# Tuning a minibinder against a bacterial acyl-CoA thioesterase

The target is a bacterial acyl-CoA thioesterase.

Target sequence: MKKTTKQASQRSPAERPDRTGPAADAFPRDQIPSIRRVMMPRDTNAFGTIFGGVILSEIDLAAAVEAHRHHAGRLVTVAMDGVVFRAPVHVGDCVSFYTETLRVGRTSVRVKIRVWAEARFSTGKEVFVTEAEATMVAVNESGEKVPLRPKGR

Starting binder: SEERYEVIQRLRERYMAEMQEKLEEFFAEGEEEGEDLEESILKFNSNVSFKGFKKYKAELERALAKV

Structure prediction before any mutation:
């Protein structure tokens, strides 16, 4: 033996996503995601997973998609918080970015983004990847803050 | 404009290249037996990639303000 710190007592982590994030039954089946795309080979790191930066770039775009529900103009991301990756993403995974408006201010929108993947080889099982909150601010061409300008009005 | 597109592409490519280099360094330093590769990748993405992304976005905003 052996040592009391031997990992055998901890076992390989079960694939229970709720230990590190929501379980598959929390997948938002009744929502249409703001972005849904299949991960491409060009985006992999040397270890065969998708670079976190690719996912973060899509989170940024998804936040803009959600915030555009509240503003008919240019938006910029001024903050992104709360990012903790809970599962890796692989080439061929179908990744969905769900968004929710948390708050609407005079010049800003706070958005929640939740990311789910369907692993190509884990047929029919959705895995929670990560989440974030982002603050989007309406700006003019000079980069100055402007009031939100709702679309359909 | 062409200038904005080129700035965006240049800075994105630099960020991605930096992350690949840091990832290789991250795992070269952590050639420890028994380390969970998936957990290490998740830590890298949550810490190194995310911190780098925030820096990259701030730099991008500054560069685009000059265009």
């Amino acid at each position: 033996m052996k040592k009391t710190t031997k990992q055998a007592s901890q076992r390989s982590p079960a694939e229970r996503p709720d230990r590190t994030g929501p379980a598959a039954d929390a997948f938002p089946r009744d929502q249409i995601p703001s972005i849904r795309r299949v991960m491409m080979p060009r985006d992999t790191n040397a270890f065969g997973t998708i670079f976190g930066g690719v996912i973060l770039s899509e989170i940024d775009l998804a936040a803009a998609v959600e915030a555009h529900r509240h503003h008919a103009g240019r938006l910029v991301t001024v903050a992104m918080d709360g990012v903790v990756f809970r599962a890796p993403v692989h080439v061929g995974d179908c990744v969905s970015f769900y968004t929710e408006t948390l708050r609407v201010g005079r010049t800003s929108v706070r958005v929640k983004i939740r990311v789910w993947a369907e692993a190509r080889f884990s047929t029919g099982k959705e895995v929670f990847v990560t989440e974030a909150e982002a603050t989007m601010v309406a700006v003019n061409e000079s980069g100055e803050k402007v009031p939100l300008r709702p679309k359909g009005r | 404009s062409e200038e904005r597109y080129e700035v965006i592409q240049r800075l994105r490519e630099r960020y991605m290249a930096e992350m690949q280099e840091k990832l290789e360094e991250f795992f070269a330093e952590g050639e420890e037996e028994g380390e969970d590769l998936e957990e290490s990748i998740l830590k890298f993405n949550s810490n190194v990639s995310f911190k780098g992304f925030k820096k990259y976005k701030a730099e991008l905003e500054r560069a685009l303000a000059k265009v």

All structures and binding effects here are model predictions, so experiments might show something different.

## Round 1: F50V

F50, on the binder's second helix, rests against the target's L56, M80 and V83. Think of F50V as a predicted upgrade to binding, and the variant becomes the current lead.

Valine keeps L56 and V83 but gives up M80, whose backbone now forms a hydrogen bond with the binder's K54. A smaller hydrophobic side chain may let the helix settle closer to this target strand.

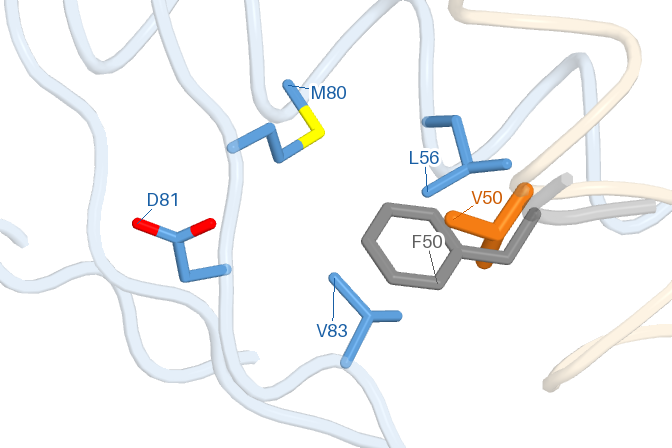
F50V beside target L56, M80, D81 and V83, with the old side chain gray, the new one orange and target residues blue. These views use one predicted model apiece and draw its polar contacts as dashes; the text follows the consensus of the predictions, so the two can differ.

## Round 2: M16Q and Q20E

On the binder's first helix, M16 contacts target F51 and V54, while Q20 touches F51 and hydrogen-bonds to the A46 backbone. The predicted verdict on M16Q with Q20E: a roughly equivalent binder. The current lead stays.

Q16 only grazes its partners, and E20 keeps F51 but loses the hydrogen bond. These contacts appear to have some slack.

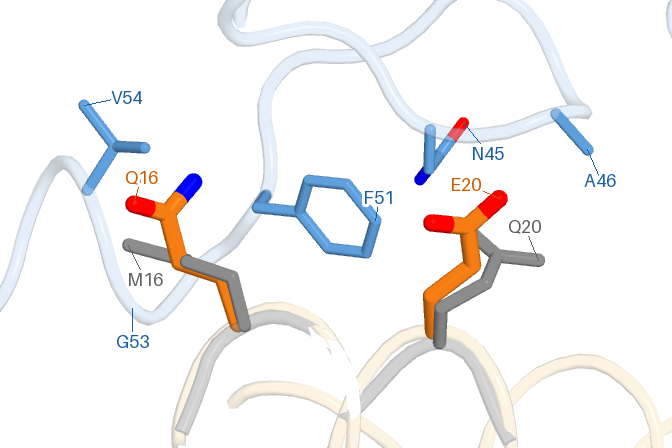
M16Q and Q20E near target N45, A46, F51, G53 and V54.

## Round 3: Y15F and E24L

Also on the first helix, Y15 lies against target G53, and E24 has no lasting partner. If we introduce Y15F and E24L, we see tighter predicted binding, and both are carried forward.

The pose shifts, with F15 still over G53 and L24 now against target F47. Leucine suits an aromatic neighbor better than a charged glutamate does, which could explain the gain, but neither mutation is tested alone.

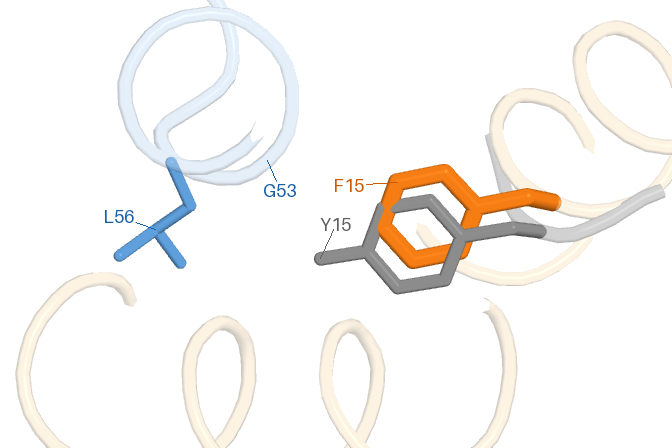
Y15F with target G53 and L56.

## Round 4: K54Y and Y56T

The binder's K54 lies along target M80 and hydrogen-bonds to its backbone, while Y56 just brushes target S57. Think of K54Y with Y56T as a large downgrade to predicted binding. Neither is kept.

The variant has no reliable modelled placement. A rigid tyrosine may be unable to replace lysine's flexible reach to the backbone, though losing Y56 could also disturb the binder's own helices.

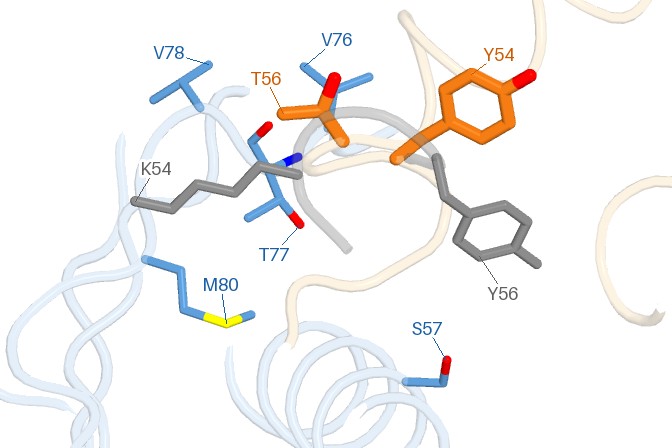
K54Y and Y56T laid onto the earlier pose, near target S57, V76, T77, V78 and M80.

## Round 5: R12Y and M16L

R12, on the first helix, forms a salt bridge with target D43, and a turn later M16 meets target F51 and V54. The predicted verdict on R12Y with M16L: an impaired binder, so the current lead holds.

Y12 only skims V54 and S57, and L16 retains just a faint touch on V54. Since thinner contacts at position 16 were tolerated in round 2, the missing salt bridge is the likelier cause.

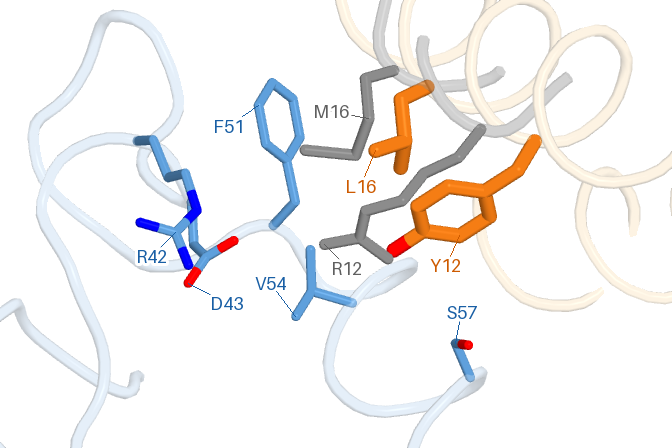
R12Y and M16L among target R42, D43, F51, V54 and S57.

## Round 6: R12W

Here the arginine that pairs with target D43 changes alone. If we introduce R12W, we see much looser predicted binding, and the mutation is dropped.

Tryptophan does find target G53, V54 and S57. However, the pose shifts, binder M19 leaves target F51, and binder Q20 loses its hydrogen bond to A46. The new hydrophobic contact apparently cannot repay the loss of a charge pair that helps position the helix.

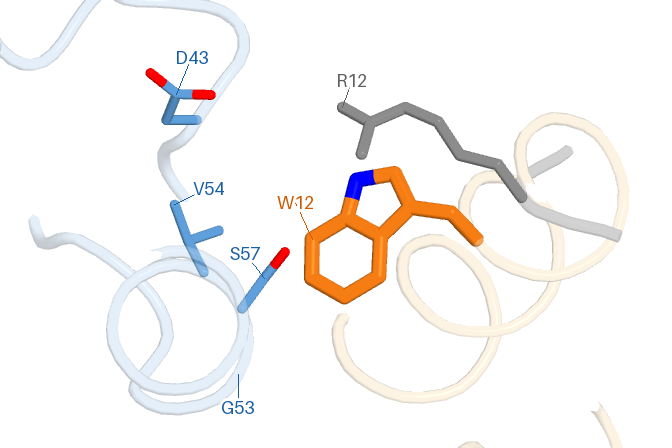
R12W with target D43, G53, V54 and S57.

## Round 7: F53E

F53, on the second helix, covers target L56, S57, D60 and M80. Think of F53E as a severe downgrade to predicted binding. The current lead is unchanged.

No dependable pose emerges. Glutamate removes a broad aromatic surface and would put negative charge near both the greasy L56 and the acidic D60, probably a poor match on each count.

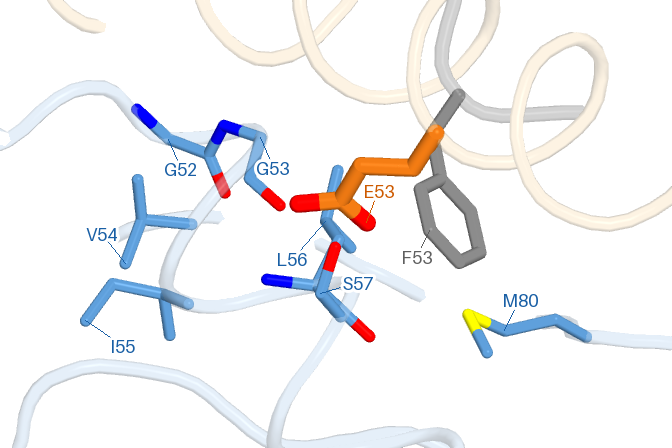
F53E laid onto the earlier pose, with target G52 through S57 and M80.

## Round 8: R12N and L42V

Binder R12 pairs with target D43, while L42, on the second helix, nestles into the target loop from F85 to P88. The predicted verdict on R12N with L42V: a heavily impaired binder, which is set aside.

Its position on the target is uncertain. Asparagine cannot form a salt bridge, and valine has less reach than leucine, so both helices may lose a foothold together.

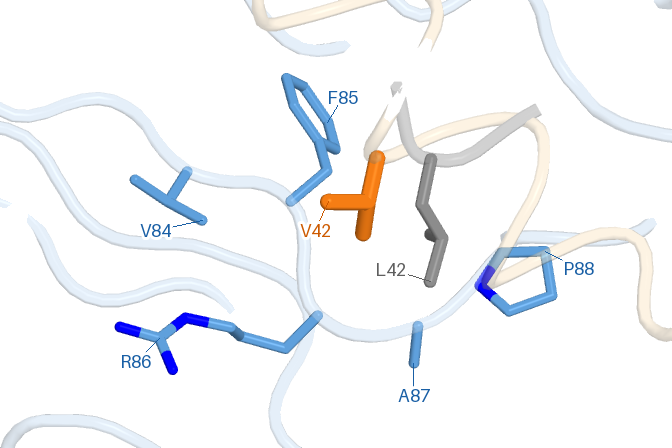
L42V laid onto the earlier pose, beside target V84 through P88.

## Round 9: M19V and L42F

On the binder, M19 leans on target F51, and L42 contacts target F85, R86, A87 and P88. If we introduce M19V and L42F, we see far looser predicted binding, and neither is retained.

Again there is no trustworthy pose. Both a smaller and a larger residue at 42 have now fared badly, suggesting a leucine-sized niche, but each came with another mutation. Here, valine might also fall short of F51.

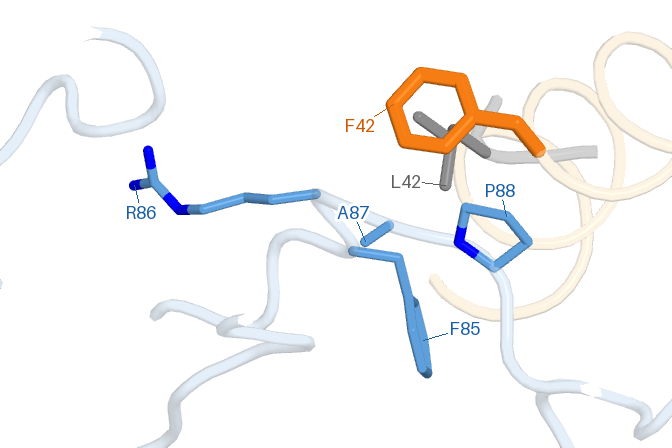
L42F with target F85, R86, A87 and P88.

## Round 10: F27V and E39D

F27, on the first helix, touches target F47, and E39, on the second, has no consistent target contact. Think of F27V with E39D as an upgrade to predicted binding. This variant becomes the current lead.

V27 stays on F47, while D39 forms salt bridges with target R16 and R19 and rests against P17. Target R11 joins in too, pairing with binder E35 and meeting binder F26 through packing and a backbone hydrogen bond. Engaging this arginine-rich stretch plausibly drives the gain, although the two mutations cannot be separated.

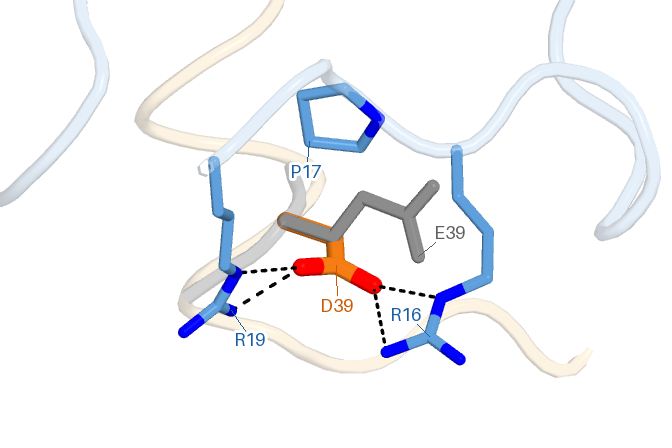
E39D with target R16, P17 and R19, showing the old binder laid onto the new pose.

## Round 11: R12W and E35M

Two binder salt bridges are involved: R12 with target D43, and E35, in the loop between the helices, with target R11. The predicted verdict on R12W with E35M: an impaired binder. The current lead remains.

W12 sits against V54 and S57, and M35 finds no stable partner. Binder F26 also loses target R11, and binder D36 loses its salt bridge to target R19. R12W was costly alone in round 6, making it the stronger suspect.

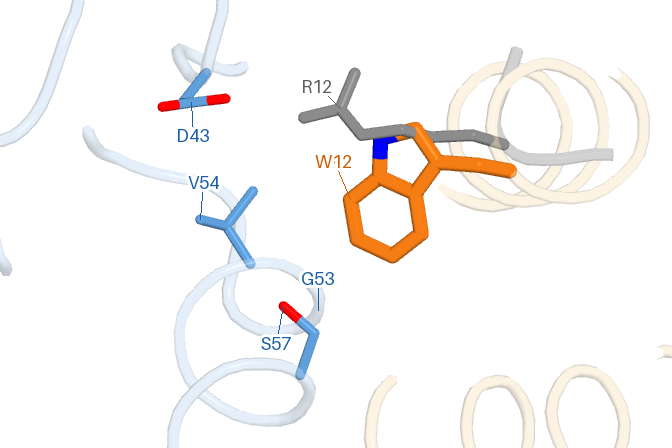
R12W near target D43, G53, V54 and S57.

## Round 12: K43E

K43, on the second helix, hydrogen-bonds to the backbone of target E15 and lies along R16 and P17. If we introduce K43E, we see essentially steady predicted binding, so the current lead keeps its lysine.

E43 only brushes target R19. Binder D36 loses its salt bridge to R19, E38 no longer packs against it, and D39 leaves target P17. The contacts do not explain why this costs so little.

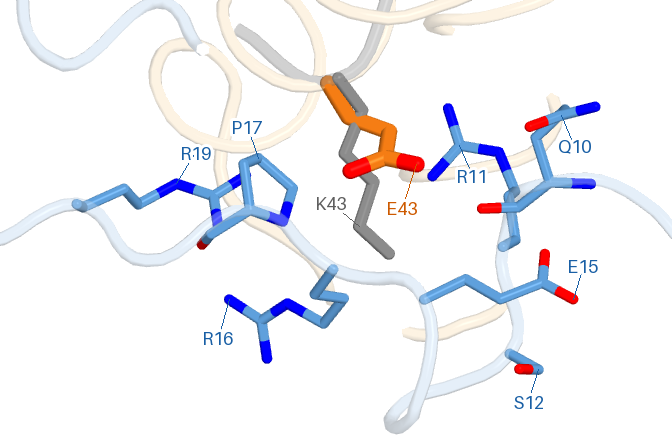
K43E beside target Q10, R11, S12, E15, R16, P17 and R19.

## Round 13: E35I

This time the loop glutamate that pairs with target R11 changes alone. Think of E35I as a roughly neutral mutation for predicted binding. It is not carried forward.

Isoleucine makes no persistent contact, and the binder's F26 and D36 lose their target arginines, just as in round 11. Those links therefore look dispensable, which further points to R12W as that round's problem.

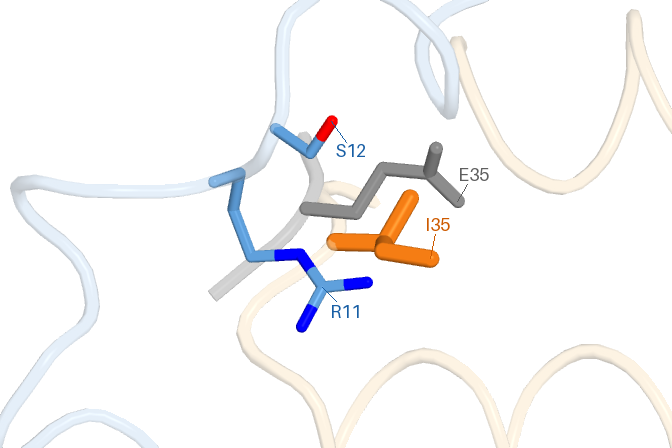
E35I with target R11 and S12.

## Round 14: E38G and K57E

Early in the second helix, E38 forms a salt bridge with target R19 and touches P88. Farther along, K57 pairs with target D60. The predicted verdict on E38G with K57E: a much weaker binder, and the current lead stands.

G38 hardly reaches R19, and E57 puts one negative charge beside another. Binder F53 loses contact with D60, and binder K54 stops packing against M80. Repulsion probably contributes, and glycine may also loosen the helix.

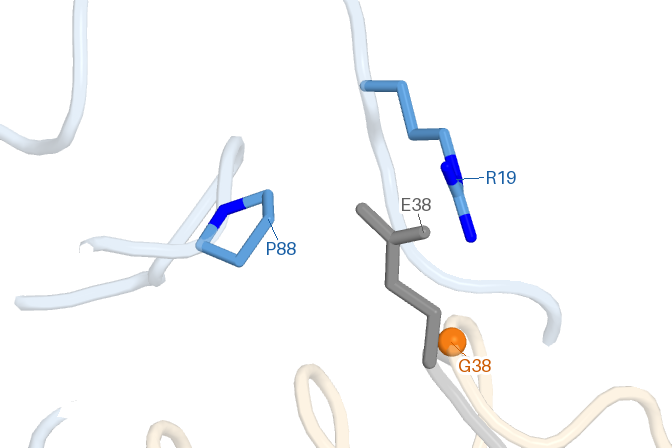
E38G with target R19 and P88.

## Round 15: E38D and F53R

Binder E38 engages target R19 and P88, while F53 lies over target L56, S57 and D60. If we introduce E38D and F53R, we see far looser predicted binding, and both are discarded.

The variant cannot be placed with confidence. Arginine could in principle pair with D60, but taken with round 7, the result suggests that position 53 needs a hydrophobic surface more than either charge. The shorter aspartate at 38 may add to the loss.

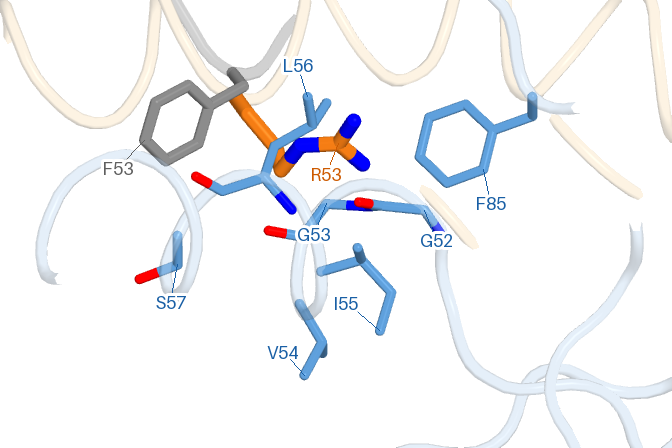
F53R laid onto the earlier pose, with target G52 through S57 and F85.

## Round 16: K43E and V50A

Binder K43 contacts target E15, R16 and P17, and V50 sits against target L56 and V83. Think of K43E with V50A as a large downgrade to predicted binding. Neither is adopted.

E43 picks up a salt bridge with target R11, but A50 only grazes L56, and binder K54 no longer packs against M80. Since K43E alone was about neutral, V50A is the likely cause. Phenylalanine seems too bulky here, and alanine too small.

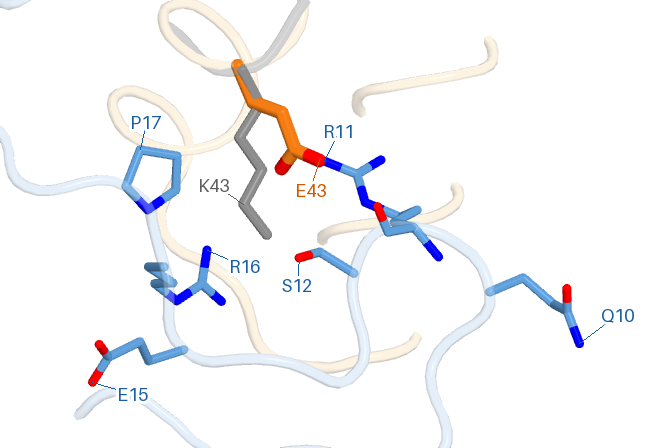
K43E near target Q10, R11, S12, E15, R16 and P17.

## The final design

The best design overall comes from round 10 and carries Y15F, E24L, F27V, E39D and F50V. It is predicted to bind far better than the starting binder, with a confidently modelled interface.

Final binder: SEERYEVIQRLRERFMAEMQEKLLEFVAEGEEEGEDLEDSILKFNSNVSVKGFKKYKAELERALAKV

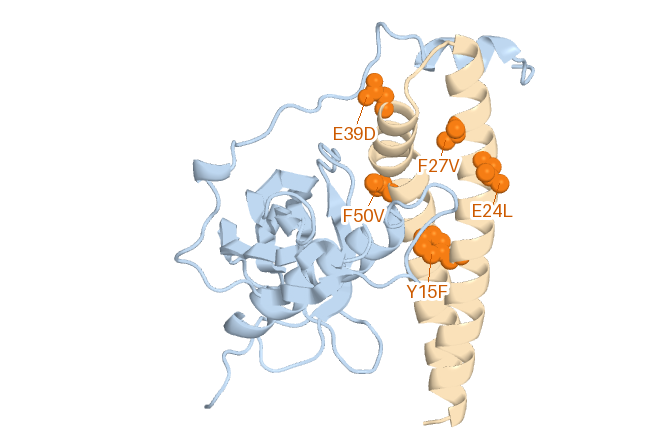
The final complex, with the target pale blue, the binder pale orange and side chains that differ from the start as orange spheres.

## What this target wants

On the binder's second helix, the predictions favor an aromatic F53 over target L56 and a medium-sized hydrophobic V50 against L56 and V83. With less direct evidence, they also favor leucine at 42 for the target's F85 to P88 loop, and lysines at 54 and 57 for the M80 backbone and D60.

On the first helix, they favor R12 paired with target D43, followed by a hydrophobic face: F15 over target G53, M19 on F51, and L23, L24 and V27 around F47. Acidic residues at binder positions 38 and 39 appear to suit the target's R16 and R19, while positions 16, 20, 35 and 43 tolerate some change.

The predictions argue against charge at 53 and against trading R12's salt bridge for aromatic bulk. Shrinking 50 to alanine, resizing 42 and placing an acid at 57 also look risky, though each was tried only alongside another mutation.